# Nanobody designs against a bacterial DUF1810 domain-containing protein

Target, a bacterial DUF1810 domain-containing protein: MTDPYNLHRFVEAQDAGDTYATALEELRAGRKRSHWMWFVFPQIAGLGSSLMARTYAISSAAEADAYLRHPVLGPRLLEAAAAVAVLPAPSAADVLGAVDAVKLRSSMTLFARAAPHQPVFQRVLDRFYDGVPDEETDRRL

Starting nanobody (VHH), numbered sequentially along the chain: DVQLQASGGGSVQAGGSLRLSCVASQNLNDFALLGWYRQVPGSQRERVALILMGSASYAGSVEGRFTISRDNAKNSIYLQMNNLKPEDSAVYYCRALNRNSYWGQGTQVTVSS

A model of the two together, with the target as the first chain:
């Protein structure tokens, strides 16, 4: 199977040390306690400048579509977004901290644009961001 | 172009030790993930050990016996392999990853009973 975007980099990061399983557990508990944001809720390239941010950035709408169609990554993203959408917390920052709450908005905007027929991404934006997408993400698409 | 040069393989009796080395052509801090993988003919390449975000992780079959490390001054990644078993016999590949994935040429490890 061809992987022109090297999407396997996300699978490896998510599987290293059971990172995805840990992320999902922390989300369901309502408190992020470890570092997984770049791997689990990726965002469009150009928003972060660190090596990690650049390595795990999504380069384009085409890569976002490929990510969602990936047999491991797509289901995981839908599952993680669904877990966030139902949290009783008063804000995304209460769950993730202020910086990662910004990253979540960027990620959900990206995937809401890439998959408008998947309601969960907009549902997260509605729940925690008053339905307002990340303008910086839209500008880069 | 990133180049990785693996070395340190060889033949050893079960219970023995080997240390693999991998020299990168550029600074290791340019990569988000550094690792060692192995492959037996006819099988898929499998993960052995990774460094990601400063933390090491290991395949269950080698945990407690193998240690991955790095030396930034020498642009080198190491795999210390202790208490080797015949099932550890494989070609070992080092890997460095940013947006692109780069692989070493491999070094053979053969463990005899």
């Amino acid at each position: 199977m061809t992987d022109p975007y090297n999407l396997h980099r996300f699978v490896e990061a998510q599987d290293a040390g059971d990172t995805y399983a840990t992320a999902l557990e922390e989300l369901r508990a309502g408190r992020k306690r470890s570092h997984w944001m770049w791997f689990v809720f990726p965002q469009i390239a150009g928003l972060g400048s660190s090596l990690m941010a650049r390595t795990y950035a999504i380069s384009s709408a085409a890569e976002a579509d490929a990510y969602l169609r990936h047999p491991v990554l797509g289901p995981r993203l839908l599952e993680a977004a669904a877990a966030v959408a139902v949290l009783p917390a008063p804000s995304a920052a209460d769950v993730l901290g202020a910086v990662d709450a910004v990253k979540l908005r960027s990620s959900m905007t990206l995937f809401a644009r890439a998959a408008p027929h998947q309601p969960v991404f907009q549902r997260v934006l509605d729940r925690f961001y008053d339905g307002v997408p990340d303008e910086e993400t839209d500008r880069r698409l | 172009d990133v180049q990785l040069q693996a070395s340190g393989g060889g033949s050893v009796q079960a219970g023995g030790s080997l240390r693999l080395s991998c020299v990168a052509s550029q600074n290791l801090n340019d990569f988000a993930l550094l690792g060692w993988y192995r492959q037996v003919p006819g099988s898929q390449r499998e993960r052995v050990a990774l460094i990601l975000m400063g933390s090491a992780s290991y395949a269950g079959s080698v945990e407690g016996r193998f240690t991955i490390s790095r030396d930034n001054a020498k642009n080198s990644i190491y795999l210390q392999m202790n208490n080797l078993k015949p099932e550890d016999s494989a070609v070992y590949y080092c890997r460095a990853l940013n947006r692109n994935s780069y692989w070493g040429q491999g070094t053979q490890v053969t463990v005899s009973s």

All structures and outcomes described here were computed, and none has been confirmed by experiment.

## The CDR1 edge and the CDR3 contacts

The Asn29Ala design scored level with the starting nanobody. Asn29, in the binder's CDR1, only grazed target Leu51, and alanine did the same, so the amide appeared to contribute little. Elsewhere, binder Arg99 gained a contact with target Arg54, without a net benefit. The starting nanobody remained the best design so far.

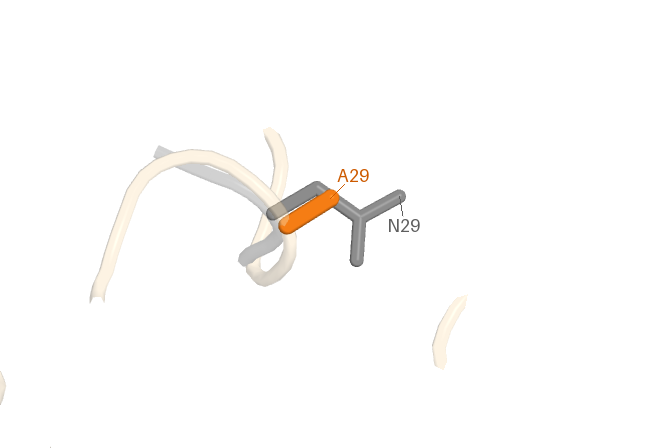
Asn29Ala, with no target residue near enough to draw; in the close-ups, the old side chain is gray, the new one orange and target residues blue. Dashes in these pictures mark polar contacts in a single prediction; the text follows the consensus of the predictions, so the two can differ.

Leu33Phe/Leu52Arg/Ser57Lys/Arg99Pro scored far below the starting nanobody and was not kept. No reliable binding geometry emerged. In the starting complex, Leu52 in CDR2 lay against target Ala13 and Phe39, while Leu33 and Ser57 made only marginal contacts. Arg99 in CDR3 formed a salt bridge with target Glu63 and hydrogen bonds with target Asn6 and the Ala57 backbone. Arginine at 52 would bring charge to a nonpolar patch, and proline at 99 would remove the salt bridge and constrain the loop. Either could have been harmful, but the four substitutions were not separated.

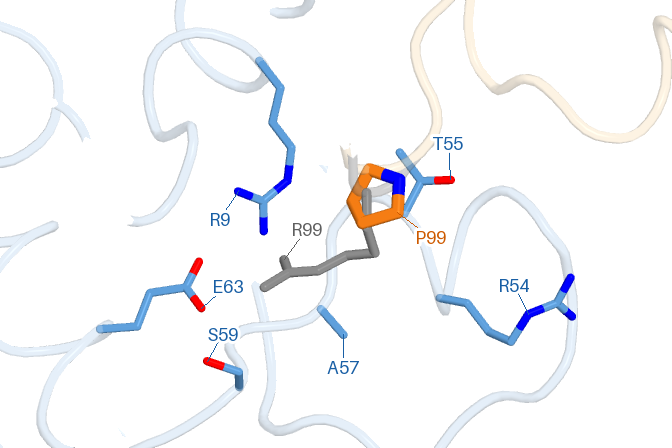
Arg99Pro laid onto the earlier design's pose, with target Arg9, Arg54, Thr55, Ala57, Ser59 and Glu63.

Leu97Trp greatly underperformed the starting nanobody in silico. Leu97, in CDR3, had rested against target Arg9, whose side chain offers an aliphatic stem beneath its charged tip. With tryptophan, the nanobody could not be placed on the target with confidence. The indole was perhaps too bulky for the space that leucine occupied, and leucine was retained.

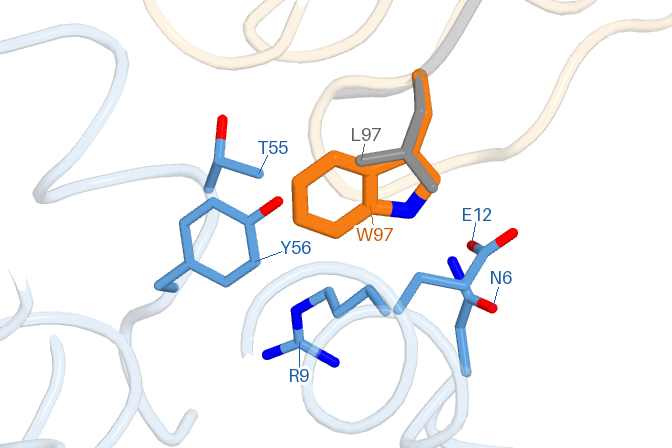
Leu97Trp superposed on the earlier design's pose, beside target Asn6, Arg9, Glu12, Thr55 and Tyr56.

Predicted affinity also decreased sharply for Asn29Gln/Phe31Asn/Leu97Phe/Asn100Asp, which gave no dependable complex and was discarded. Three of the replaced residues had been peripheral: Asn29 and Phe31 brushed target Leu51, and Asn100 brushed target Asn6. Only Leu97 had made a substantial contact, with target Arg9. Given the tryptophan result, the aromatic ring at 97 was a plausible cause, although this design did not isolate it.

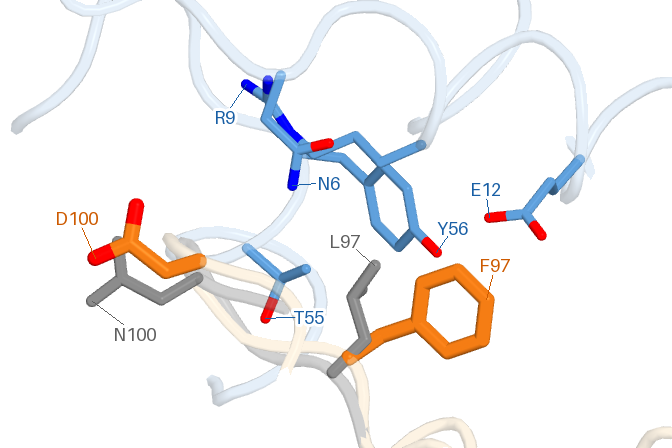
Leu97Phe and Asn100Asp laid onto the earlier design's pose, with target Asn6, Arg9, Glu12, Thr55 and Tyr56.

## CDR2 and the neighboring CDR1 rim

Leu52Tyr was computed to be neutral and was not adopted. Leucine's packing against target Ala13 and Phe39 gave way to a hydrogen bond between the new tyrosine and target Tyr56. At the same time, binder Tyr37 lost its hydrogen bond to target Glu12, and binder Met53 lost contact with target His35 and Phe39. The new polar interaction may simply have offset these losses.

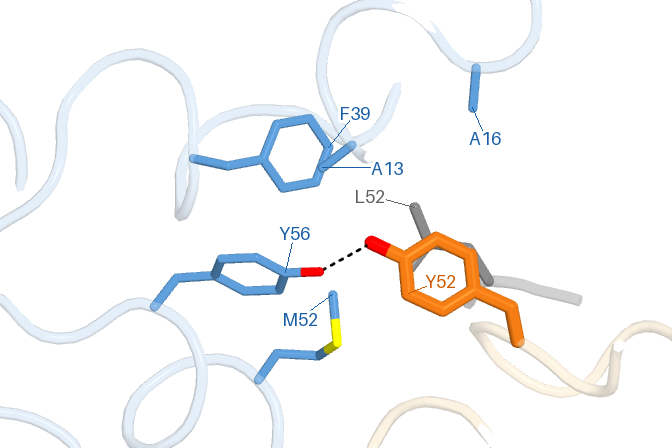
Leu52Tyr among target Ala13, Ala16, Phe39, Met52 and Tyr56.

Phe31Val left predicted affinity essentially unchanged. Phenylalanine and the much smaller valine both made only glancing contact with target Leu51, which suggested that the interface did not rely on a ring at this CDR1 position. The starting nanobody was still the best design so far.

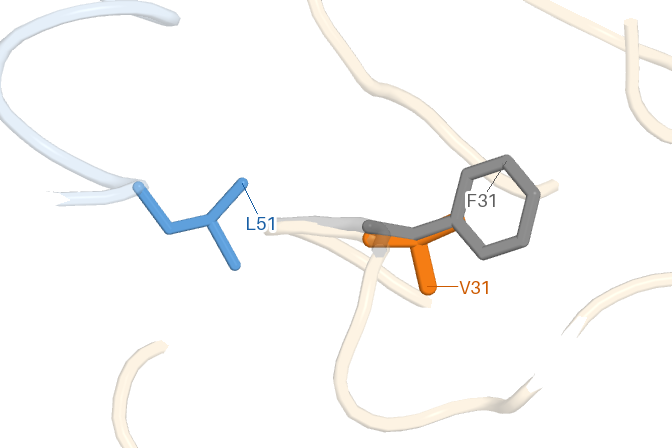
Phe31Val beside target Leu51.

The Leu52Phe design outperformed the starting nanobody in silico. Phenylalanine preserved leucine's contacts with target Ala13 and Phe39 and also reached target Ala16, Met52 and Tyr56. This largely nonpolar patch apparently had room for a broader side chain, and covering more of it would shield more hydrophobic surface from water. Tyrosine, which differs only by a hydroxyl, had brought no gain, perhaps because satisfying that group drew the ring away from close packing. Leu52Phe was carried forward as the best design so far.

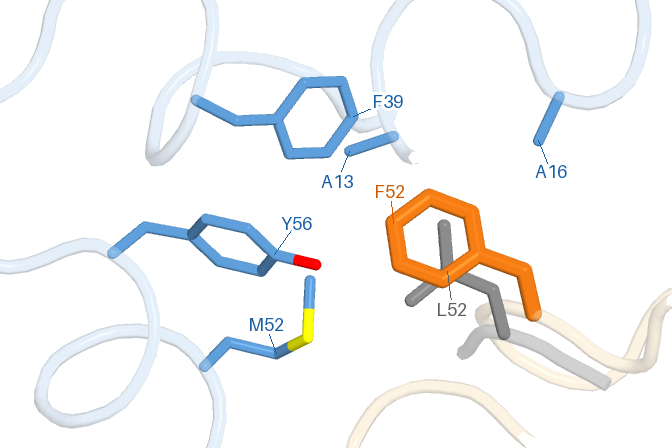
Leu52Phe among target Ala13, Ala16, Phe39, Met52 and Tyr56.

On this background, Met53Leu scored about the same as the best design so far. Both side chains at this CDR2 position lay against target His35, Phe39 and Met52. The site seemed to accept either medium-sized hydrophobic residue, with no particular need for methionine's sulfur or flexibility. Met53 stayed in place.

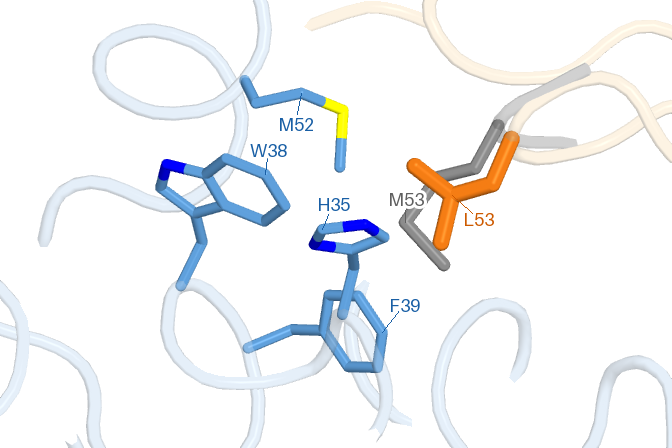
Met53Leu with target His35, Trp38, Phe39 and Met52.

## The loops facing target Leu51 and Arg9

Asn29Pro was computed to be strongly unfavorable and was dropped, with no well-defined complex predicted. The asparagine had scarcely reached target Leu51, and alanine had been tolerated here, so the loss of a side-chain contact was an unlikely explanation. Proline restricts backbone angles and lacks an amide hydrogen, and it may have disturbed the conformation of CDR1.

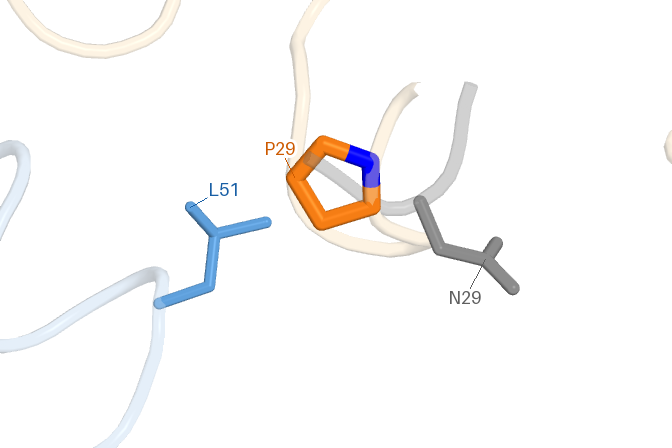
Asn29Pro laid onto the earlier design's pose, near target Leu51.

For Arg99Val, predicted affinity neither rose nor fell appreciably. Valine gave up arginine's salt bridge with target Glu63 and its hydrogen bonds with target Asn6 and Ala57, but it also removed a positive charge from the vicinity of target Arg9. It settled against target Arg54, while binder Leu33 gained packing on target Glu12 and binder Leu97 on target Thr55. Reduced repulsion and added packing may have balanced the lost polar network. The salt bridge thus appeared dispensable, although Arg99 was kept.

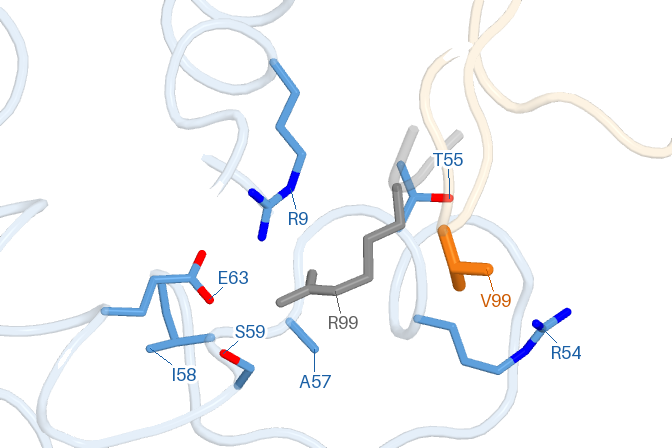
Arg99Val with target Arg9, Arg54, Thr55, Ala57, Ile58, Ser59 and Glu63.

Asn29Val/Phe31Leu/Ser57Ala/Asn98Lys fell far below the best design so far in silico, and the nanobody moved to a different pose. The original residues had touched the target only lightly, at Leu51 (binder 29 and 31), Gly17 (binder 57) and Asn6, Arg9 and Thr55 (binder 98). In the new arrangement, binder Leu31 met target Pro119, binder Ala57 met target Val86 and Leu87, and binder Lys98 grazed target Arg123 and Asp126. Binder Val29 had no persistent partner. A lysine near target Arg9 might have disfavored the original pose, but no single substitution could be held responsible. None was retained.

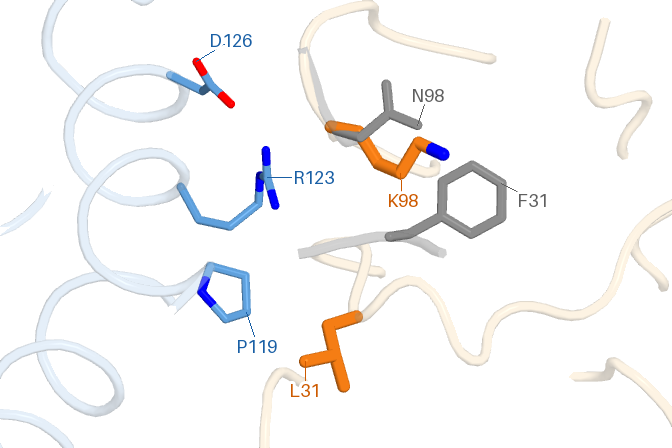
Asn98Lys and Phe31Leu, with the old binder laid onto the new pose, near target Pro119, Arg123 and Asp126.

Leu97Lys caused a large decrease in predicted affinity and left the binding geometry uncertain. It replaced the leucine that lay on target Arg9 with a flexible, positively charged side chain, which would be expected to repel the arginine. Together with the tryptophan result, this suggested that both size and nonpolar character mattered at position 97. The Leu52Phe design remained the best so far.

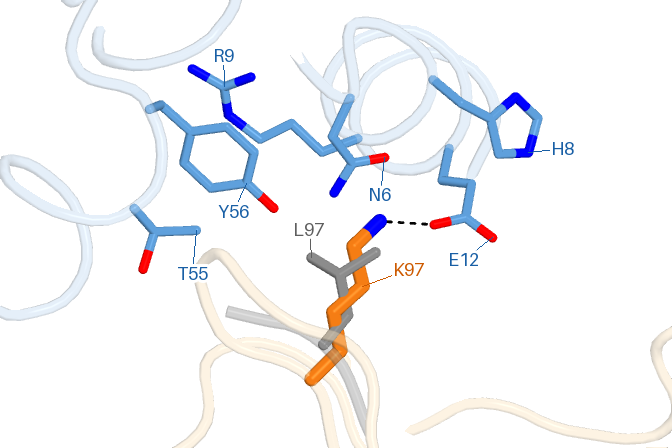
Leu97Lys with target Asn6, His8, Arg9, Glu12, Thr55 and Tyr56.

## CDR1 and CDR3 around target Glu12 and Glu63

With Leu33Met, predicted affinity increased. Leucine at this CDR1 position had hardly reached target Glu12, whereas methionine packed against it. The longer, unbranched side chain could presumably lie along the glutamate's aliphatic portion without taking up its carboxylate. Binder Arg95 also gained a hydrogen bond to target His8. The design carrying Met33 and Phe52 became the best so far.

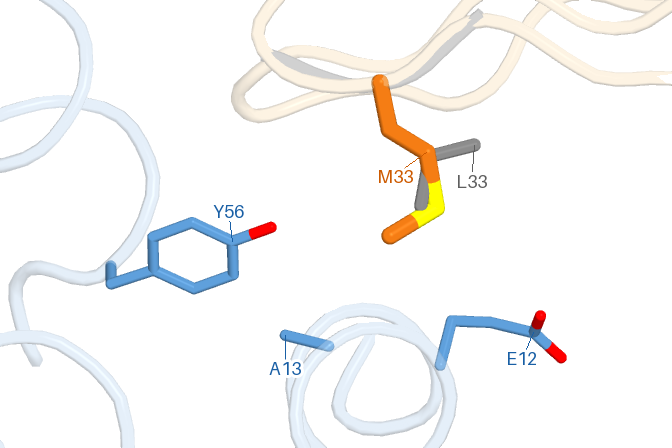
Leu33Met beside target Glu12, Ala13 and Tyr56.

Asp30Thr/Ala32Leu/Leu97Ile/Arg99Ser underperformed that design by a wide margin in silico, yielded no trustworthy pose and was set aside. Binder Asp30 had only skirted target Leu51, but Ala32 had sat against target Thr55 and Leu97 against target Arg9. Arg99, still near target Arg9, had hydrogen-bonded to the target Ala57 backbone. Leucine may have crowded the space that alanine filled, or isoleucine's earlier branch point may have fitted poorly at 97. The individual contributions remained unresolved.

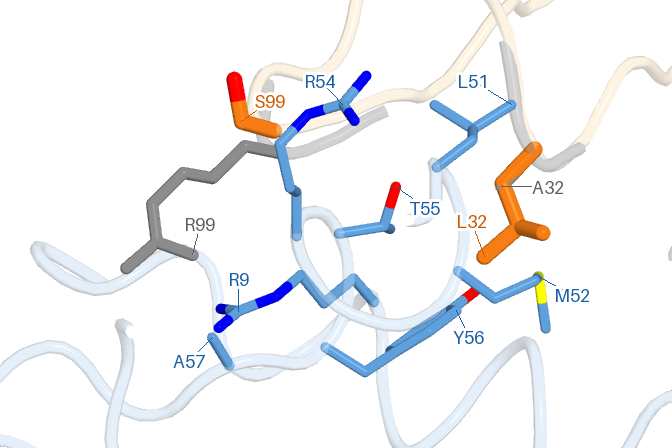
Arg99Ser and Ala32Leu laid onto the earlier design's pose, with target Arg9, Leu51, Met52, Arg54, Thr55, Tyr56 and Ala57.

Phe31Tyr scored on a par with the best design so far and was not taken forward. The added hydroxyl found no partner on the target, and the residue stayed at the fringe of target Leu51. As with valine, the identity of this side chain made little computed difference.

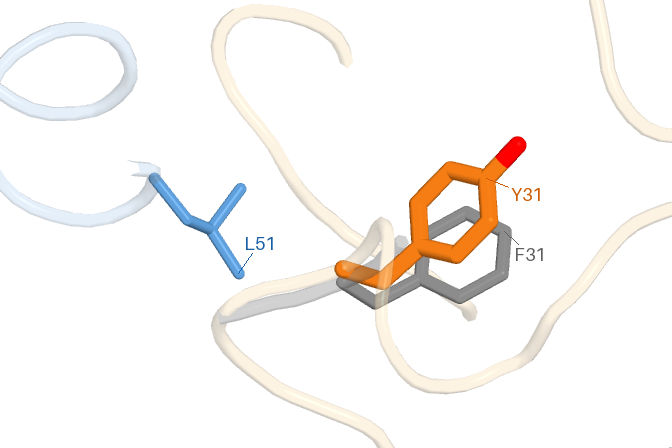
Phe31Tyr beside target Leu51.

Asn29Asp/Asp30Gly/Phe31Tyr/Ser57Asn was computed to be favorable and became the best design so far. All three CDR1 residues still only grazed target Leu51. In CDR2, Asn57 brushed target Ala16 as well as Gly17, which serine had already approached, and binder Arg95 lost its hydrogen bond to target His8. These contacts did not explain the gain. Glycine and the shifted negative charge might have altered the preferred shape of CDR1, but this was conjecture. Phe31Tyr had been neutral alone, and the other three substitutions were not tested separately.

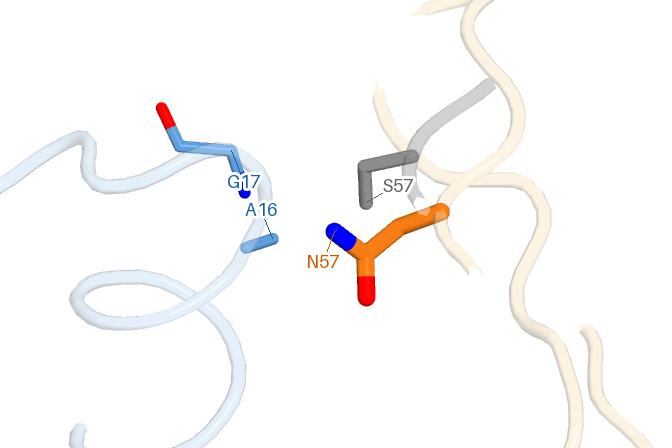
Ser57Asn near target Ala16 and Gly17.

Arg99Tyr scored below the best design so far. In that design, Arg99 formed a salt bridge with target Glu63 and hydrogen bonds with target Ser59 and the Ala57 backbone. Tyrosine lost these interactions but kept the backbone hydrogen bond to target Asn6, packed against target Arg9 and Glu63, and hydrogen-bonded to Glu63. Since valine had been tolerated on an earlier background, loss of charge alone was probably not the cause. The rigid ring may have compensated less well for the missing network. Arg99 was retained.

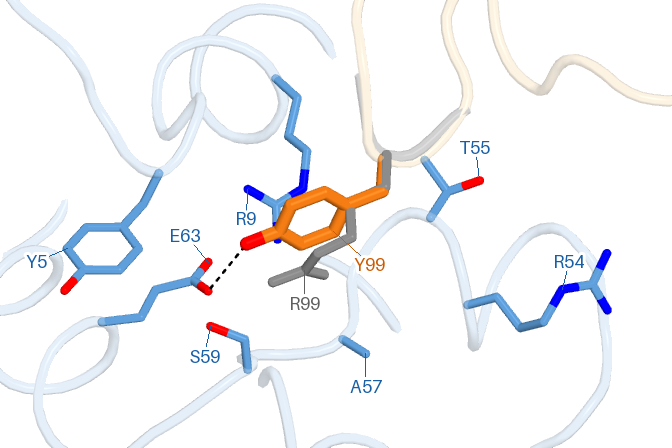
Arg99Tyr with target Tyr5, Arg9, Arg54, Thr55, Ala57, Ser59 and Glu63.

## The interface as a whole

The best design overall carried Asn29Asp/Asp30Gly/Phe31Tyr/Leu33Met/Leu52Phe/Ser57Asn. It scored far above the starting nanobody, and its interface was predicted with confidence.

Final sequence: DVQLQASGGGSVQAGGSLRLSCVASQNLDGYAMLGWYRQVPGSQRERVALIFMGSANYAGSVEGRFTISRDNAKNSIYLQMNNLKPEDSAVYYCRALNRNSYWGQGTQVTVSS

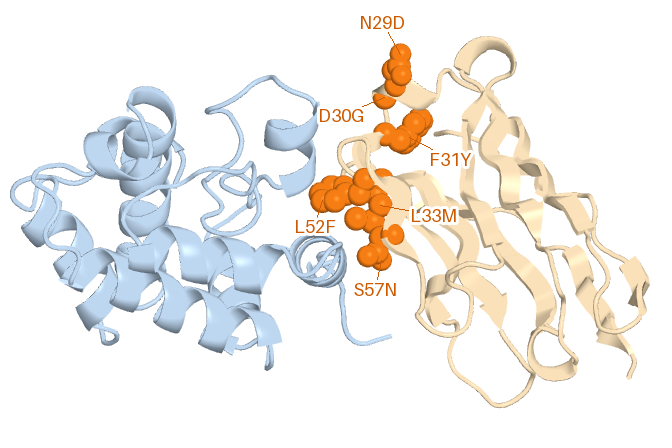
The final complex, with the target in pale blue, the binder in pale orange and side chains that differ from the start as orange spheres.

The predictions favored hydrophobic coverage of target Ala13, Phe39, Met52 and Tyr56, best supplied by phenylalanine at binder position 52, with methionine or leucine beside it at 53. Target Glu12 was engaged by a salt bridge from binder Arg95, a hydrogen bond from framework Tyr37 and packing from Met33, which scored above leucine. Arg95 and Tyr37 were never substituted, so their importance was inferred from contacts alone. Binder Ala32 lay against target Leu51 and Thr55, and a small residue there remained the cautious choice.

Against target Arg9, the predictions favored leucine at binder position 97, where every design with another residue scored far lower. At 99, arginine supplied a polar network with target Asn6, Ala57, Ser59 and Glu63, although valine did about as well through packing. The rim at positions 29 to 31 accepted several side chains, and Asp29, Gly30 and Tyr31 were favored as a set with Asn57. The substitutions that the predictions most clearly advised against were tryptophan or lysine at 97, proline at 29 and, less severely, tyrosine at 99.